User: Which surface of the target, a tautomerase family protein from Actinomycetota, does this nanobody cover?

Target: MPVIDITLLRGRTPEQIRAIADAVHDALVQEFGVPVEDRFQVIHQCDRHELIYDRTFMGGPRTDGFVMLRVVAGQERPVAVKQAFFKAAVANLGSRAGVEAEDVFVMLDTVSLTDLSVAGGRPFDPPHLRHGGG

Starting nanobody: QVQLVESGGGLVQAGGSLRLSCAASGILVSDYVMAWYRQDPGKQRALVARIYISGILEYDDSVKGRFTISRDNAKNTVHLQMNSLKPEDTAVYYCNAGLFSPRNDYWGQGTQVTVSS

Predicted complex (target, then binder):
Amino acid sequence: MPVIDITLLRGRTPEQIRAIADAVHDALVQEFGVPVEDRFQVIHQCDRHELIYDRTFMGGPRTDGFVMLRVVAGQERPVAVKQAFFKAAVANLGSRAGVEAEDVFVMLDTVSLTDLSVAGGRPFDPPHLRHGGG
Amino acid sequence: QVQLVESGGGLVQAGGSLRLSCAASGILVSDYVMAWYRQDPGKQRALVARIYISGILEYDDSVKGRFTISRDNAKNTVHLQMNSLKPEDTAVYYCNAGLFSPRNDYWGQGTQVTVSS
């Protein structure tokens, strides 16, 4: 049940946006091991004054094709799994949506299970995900 | 109906080895994040080893270098090779198939491992 914010400049077609969203979700399924049906994504299509980014910070040059991903997950994964997700996201975005590798920015944010209520104001408290082993 | 059946537990002397097996039915082990957990009396289950769908491995620090998790997709099984066993490895060991979601979380009944000094 990770939540993903996908932020990019306006100008892509709905089909292109779906390809980006699917590419990112499939990388989560592949590397994080989430169910295909556990999908929560927000697509932020920004005007130029609403998305400001450095074209060359530690990479690039970034283009108008820039895609920023913020992934919020309820459980910390090992560094190796996080790095595999970065690679899979870039590979999938490239092959399925034509996004350049240097245009992909990824930030992972891990929250406590106690920070979550997914419906009805009820705590998110699944037994196998509790602190102390999983 | 999903079922996970553990085997291979028992009594072993310190320094010895055991190989735990988990046979799955109703799911494919290749579709799940497979794991071994242990439970001490009065405590919550604790992760021992995990194998992600892509094959990436995760181990609790206390078992690194001694235990190896593996997956046999053809036989639909998961194994835990436990070497250099110590008395503190004594616990009930559980097989788990999960996807970090309440609706995809399956457990076996557990197998006892007892390591005598």

Reply: Its CDR2 rests on a helical patch around target R77, P78, A80 and V81. CDR3 covers the target's G33–D38 loop and reaches the C-terminal tail near target H128. The structures and binding outcomes here are all predictions, with no measured affinities behind them.

Numbering is sequential along each chain, not an antibody scheme, and residues are the binder's unless marked as the target's. Each candidate is compared with the parent sequence, the best design so far.

User: Evaluate the effect of P102R on affinity for the target.

Reply: Predicted affinity decreases sharply, so the parent sequence stays. P102 in CDR3 lies against target F124 and P126, whereas the arginine candidate has no reliable pose. Proline may both stiffen the loop and suit these nonpolar neighbours better than a long, charged side chain.

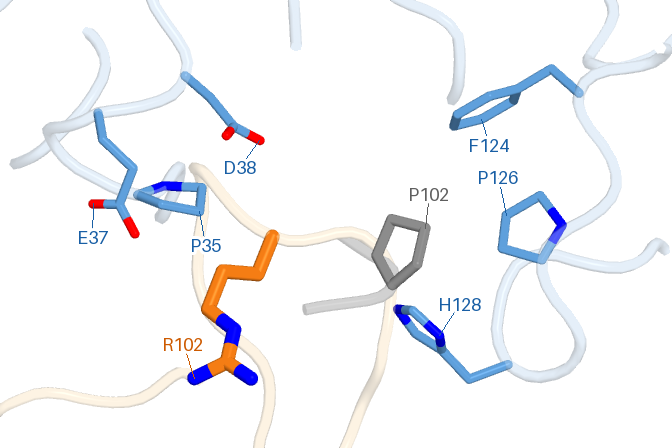
P102R overlaid on the parent pose near target F124 and P126, with the old side chain gray, the new one orange and target residues blue. These views use one predicted model apiece and draw its polar contacts as dashes; only those that persist from model to model count as bonds in the text.

User: Does Y52W/I53R/N104Y disrupt association with the target?

Reply: No, predicted association is promoted, and this becomes the parent sequence. In CDR2, W52 keeps tyrosine's contacts with target R77, P78 and V81, and its larger ring also reaches target F32. Where I53 only grazed the surface, R53 hydrogen-bonds to the backbone of target V29. In CDR3, Y104 retains asparagine's contact with target P35 and adds packing and a hydrogen bond to target E37. L99 loses touch with target V34. Any of the substitutions could contribute to the gain.

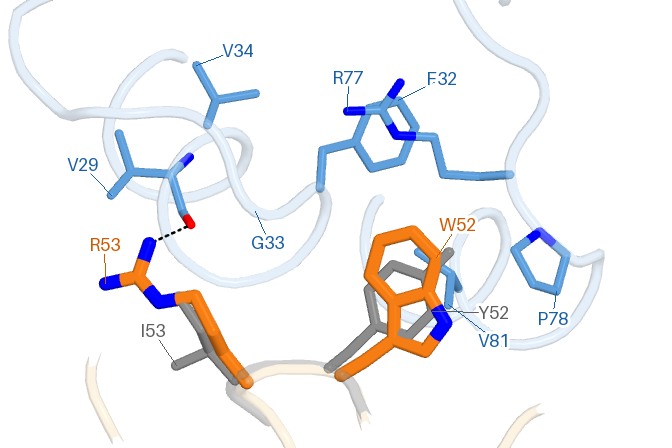
Y52W and I53R beside target V29, F32, R77, P78 and V81.

User: Where does V33N/G98D/D105Y land relative to the parent sequence?

Reply: Above it in predicted binding, so all three substitutions carry forward. In CDR1, N33 turns valine's glancing contact into a hydrogen bond with the backbone of target G33. In CDR3, Y105 covers target P127 as well as the H128 that aspartate touched, while D98 only brushes a surface that glycine had no steady contact with. Target G33 now meets R53 instead of L99, and S101 gains a backbone hydrogen bond with target H128. The credit cannot be divided.

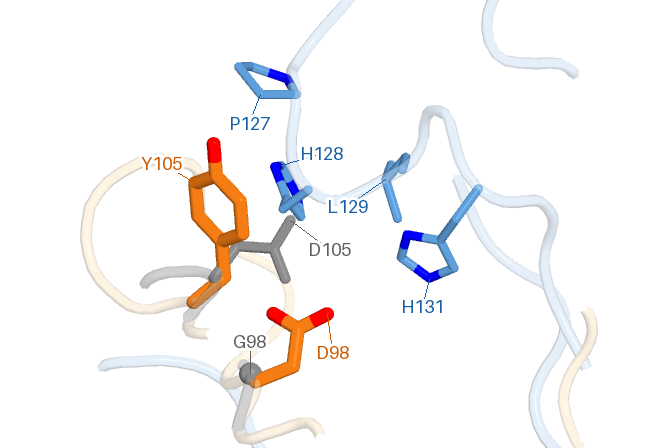
D105Y and G98D near target P127 and H128.

User: Is S101Y/P102T/Y104H a weaker or stronger partner?

Reply: Much weaker, the prediction suggests, and it is dropped. S101 trades its contacts with target P35 and H128 for tyrosine packing on target G74, Q75, L113, F124 and L129, with hydrogen bonds to the G74–Q75 backbone. Position 102 shifts from target H128 to P35. H104 hardly reaches target E37, losing tyrosine's hydrogen bond, and R103 loses its salt bridge there. The new contacts apparently fail to compensate for a rearranged CDR3.

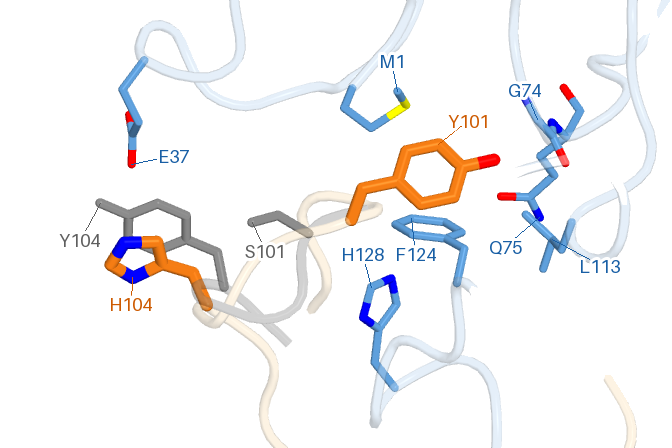
S101Y and Y104H with target E37, G74, Q75, L113 and F124.

User: Would you expect R53K/D98I/S101F to destabilise the complex?

Reply: Yes, severe destabilisation is predicted, with no dependable pose, so the parent sequence stands. There, R53 hydrogen-bonds to the backbone of target V29 and V34, a span that lysine may struggle to bridge. Phenylalanine could crowd the place S101 occupies between target P35 and H128, and isoleucine removes the charge at 98. The cause remains unresolved.

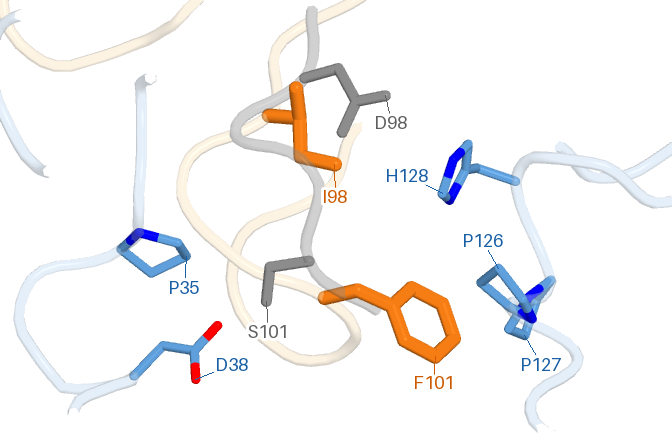
S101F and D98I near target P35, D38 and H128.

User: Does R53E/S101D/Y105W compromise recognition of the target?

Reply: Yes, predicted recognition is badly compromised, and the candidate is set aside without a credible pose. Glutamate cannot donate arginine's hydrogen bonds to the target backbone, D101 brings negative charge near target D38, and tryptophan enlarges the ring lying on target P127 and H128. Each is a possible liability.

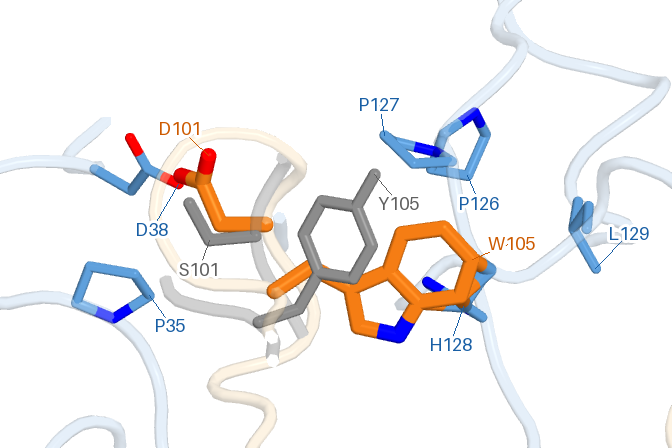
Y105W and S101D beside target D38, P127 and H128.

User: Evaluate the effect of S54G on affinity.

Reply: There is no discernible effect on predicted affinity, and the parent sequence keeps serine. Either residue at this CDR2 position only skims target Q30 and E31, so the hydroxyl seems to add little. Neighbouring R53 loses its contacts with target V29 and G33 at no evident cost.

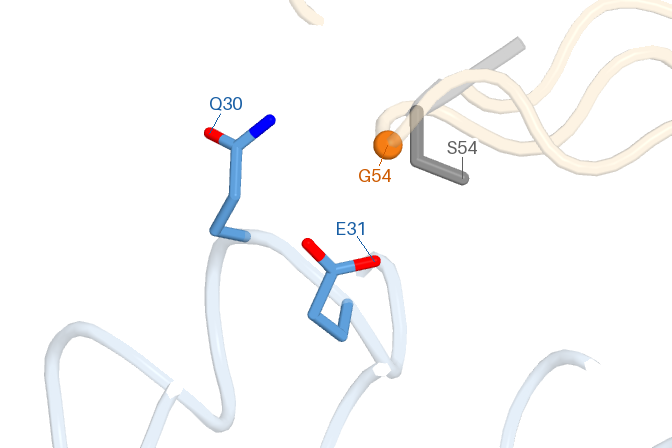
S54G next to target Q30 and E31.

User: Does D98P disrupt association?

Reply: Yes, predicted association is heavily disrupted, leaving no trustworthy pose, so aspartate stays. D98 makes only faint contact with target G33 and H128, which hardly explains the result. Proline may instead distort the base of CDR3, since it restricts the backbone and lacks an amide hydrogen.

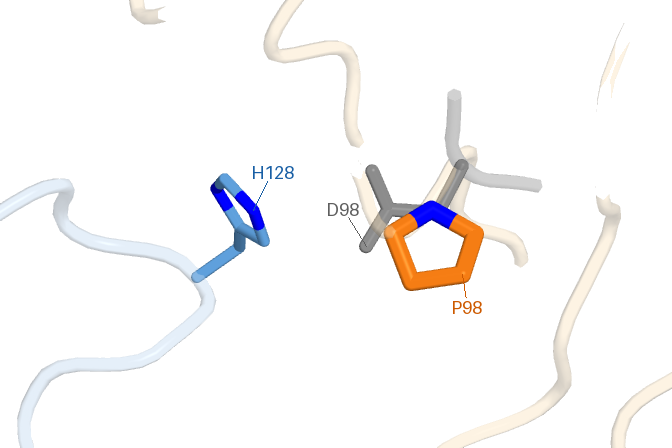
D98P near target H128.

User: Where does R103Y land relative to the parent sequence?

Reply: Above it in predicted binding, making this the new parent sequence. R103 in CDR3 lies against target E37 and forms a salt bridge with it, whereas Y103 has no persistent target contact. N33 gains packing on target G33, but the contacts do not really explain the improvement. The salt bridge appears dispensable.

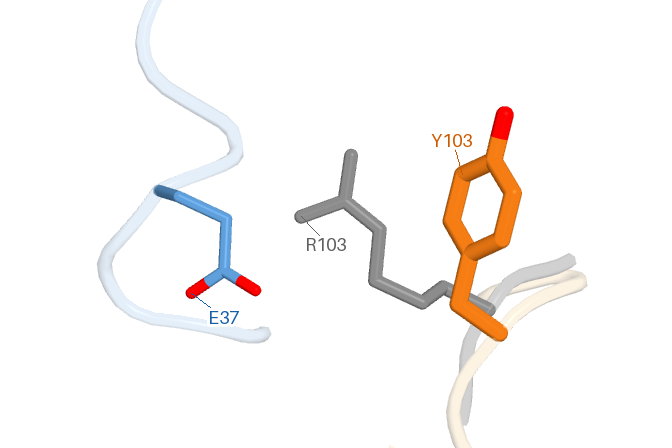
R103Y near target E37.

User: Is D98H/L99M/S101T a weaker or stronger partner?

Reply: Far weaker by prediction, with no convincing pose, so it goes no further. In the parent, L99 rests on target V34 and P35, and S101 sits between target P35 and H128. Flexible methionine or branched threonine may spoil that fit, though histidine replacing the lightly engaged D98 could also be responsible.

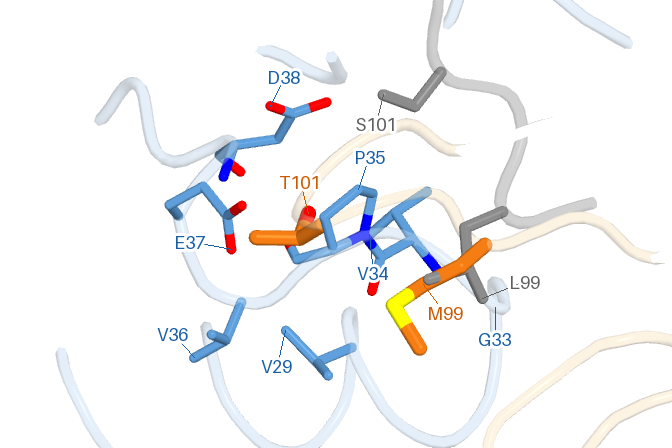
S101T and L99M overlaid on the parent pose, beside target V34, P35 and D38.

User: Would you expect W52Y/R53K/Y105D to destabilise the complex?

Reply: Yes, the modelled complex is less stable, and the parent sequence remains. Y52 holds target P78 and V81 but loses tryptophan's contacts with target F32 and R77. K53 merely grazes target V29 and Q30, without arginine's backbone hydrogen bonds. D105 stays against target H128, as tyrosine does, and adds a hydrogen bond. The CDR2 losses are a plausible cause, though neither is tested alone.

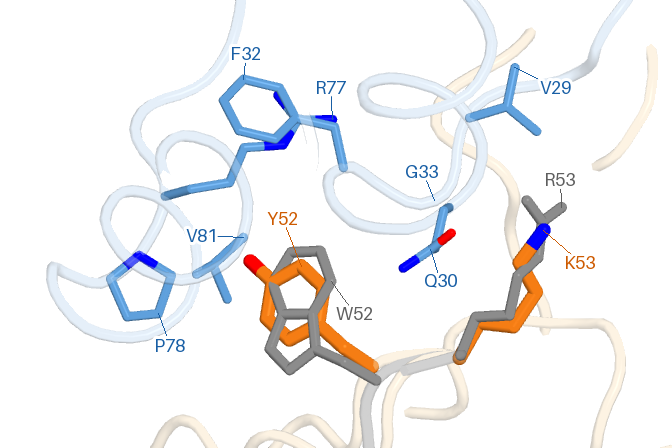
W52Y and R53K with target V29, F32, R77, P78 and V81.

User: Does E58L compromise recognition?

Reply: Yes, predicted recognition suffers greatly, so glutamate is retained. Both side chains at this CDR2 position lie against target P78, and P102 even gains contact with target P126. The contacts leave the drop unexplained; perhaps glutamate's charge or polarity matters here.

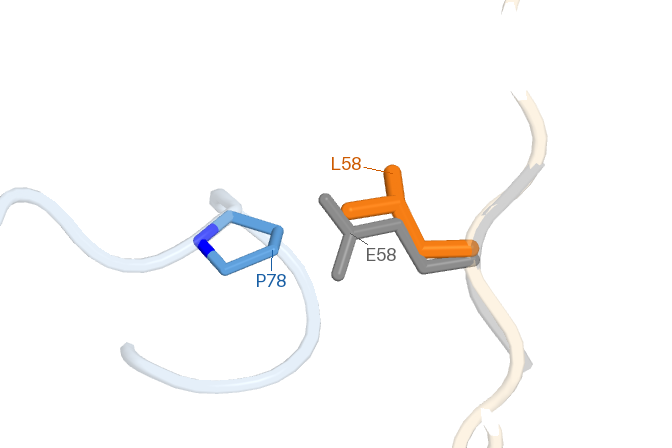
E58L beside target P78.

User: Evaluate the effect of I56F on affinity.

Reply: Predicted affinity decreases, and isoleucine stays. I56 in CDR2 sits on target A80 and V81. Phenylalanine keeps those contacts and adds target P78, but P102 loses contact with target H128. The bigger ring may nudge the binder out of its best position.

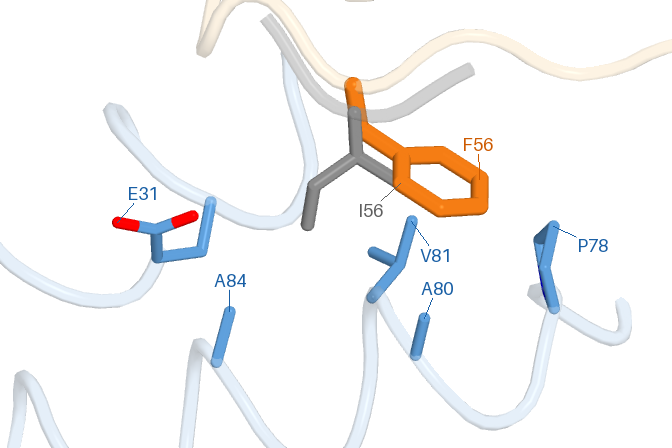
I56F against target P78, A80 and V81.

User: Does R53K/S54Y/Y105K disrupt association?

Reply: Yes, severe disruption is predicted, and with no reliable pose the candidate is discarded. It removes the arginine that bonds to the target backbone, adds bulk where S54 skims target Q30 and E31, and replaces the ring on target H128 with a positive charge. Every candidate carrying K53 fares worse, but always alongside other substitutions.

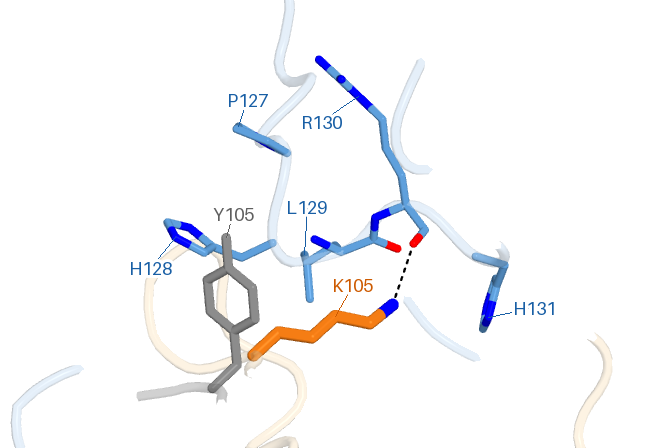
Y105K near target P127, H128 and R130.

User: Where does F100R/P102R/Y104L land relative to the parent sequence?

Reply: Far below it in predicted binding, with no settled pose, so nothing carries forward. The parent's F100 contacts target Q75, P102 contacts target H128, and Y104 lies on target P35 while hydrogen-bonding to target E37, which leucine's side chain cannot do. P102R is damaging alone in the starting design, so it may suffice here.

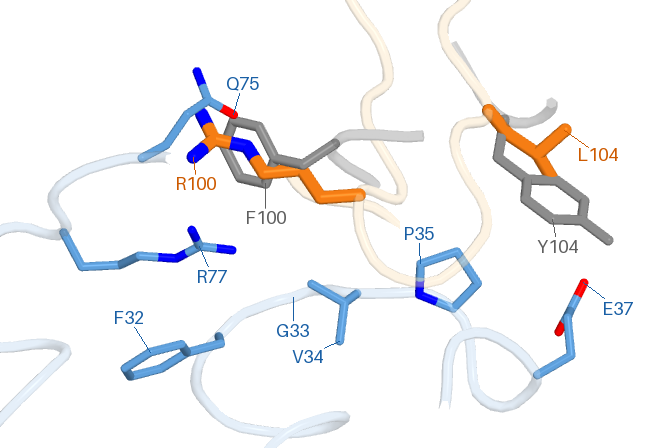
F100R and Y104L overlaid on the parent pose, near target P35, E37, Q75 and R77.

User: Is D98Y/S101D/Y104A a weaker or stronger partner?

Reply: Considerably weaker, it appears from the prediction, which yields no dependable pose, and the parent sequence holds. Alanine removes the ring and hydroxyl that engage target P35 and E37. Aspartate charges serine's site near acidic target residues, and tyrosine adds bulk where D98 scarcely meets the target. Their effects cannot be separated.

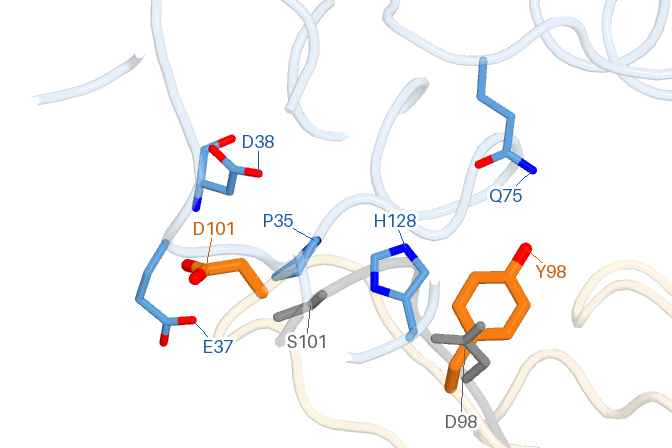
S101D and D98Y near target P35, E37, D38 and H128.

User: Which design is best overall?

Reply: The one carrying V33N/Y52W/I53R/G98D/R103Y/N104Y/D105Y. It is predicted to bind far better than the starting nanobody, and its interface is modelled with confidence.

Final nanobody: QVQLVESGGGLVQAGGSLRLSCAASGILVSDYNMAWYRQDPGKQRALVARIWRSGILEYDDSVKGRFTISRDNAKNTVHLQMNSLKPEDTAVYYCNADLFSPYYYYWGQGTQVTVSS

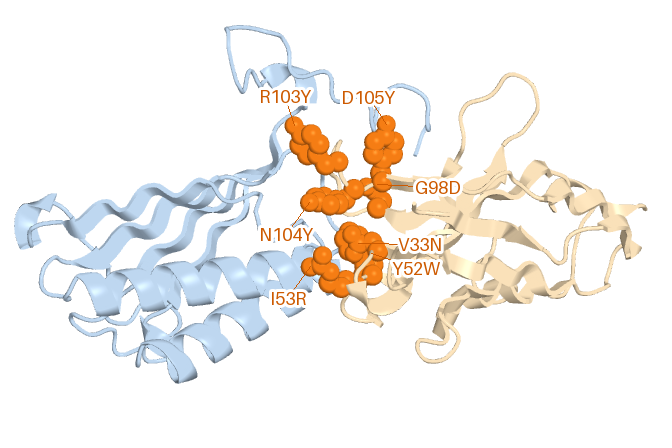
The final complex, with the target pale blue, the binder pale orange and side chains that differ from the start as orange spheres.

User: What does this target want from a binder?

Reply: On the helical patch, the predictions favor a broad aromatic at 52 reaching target F32 and V81, a compact hydrophobe at 56, and glutamate at 58. Toward the target backbone at V29, G33 and V34, they favor hydrogen-bonding side chains, R53 and N33. In CDR3, they favor nonpolar L99 and F100, small S101, rigid P102, and tyrosines at 104 and 105 against target P35, E37 and H128. Many of these preferences rest on grouped substitutions and remain tentative.

Position 54 tolerates glycine, and 103 does better with tyrosine than with a salt-bridging arginine. The clearest things to avoid are P102R, D98P, E58L and, less severely, I56F. Replacing R53 or S101 also looks risky, although neither is replaced in isolation.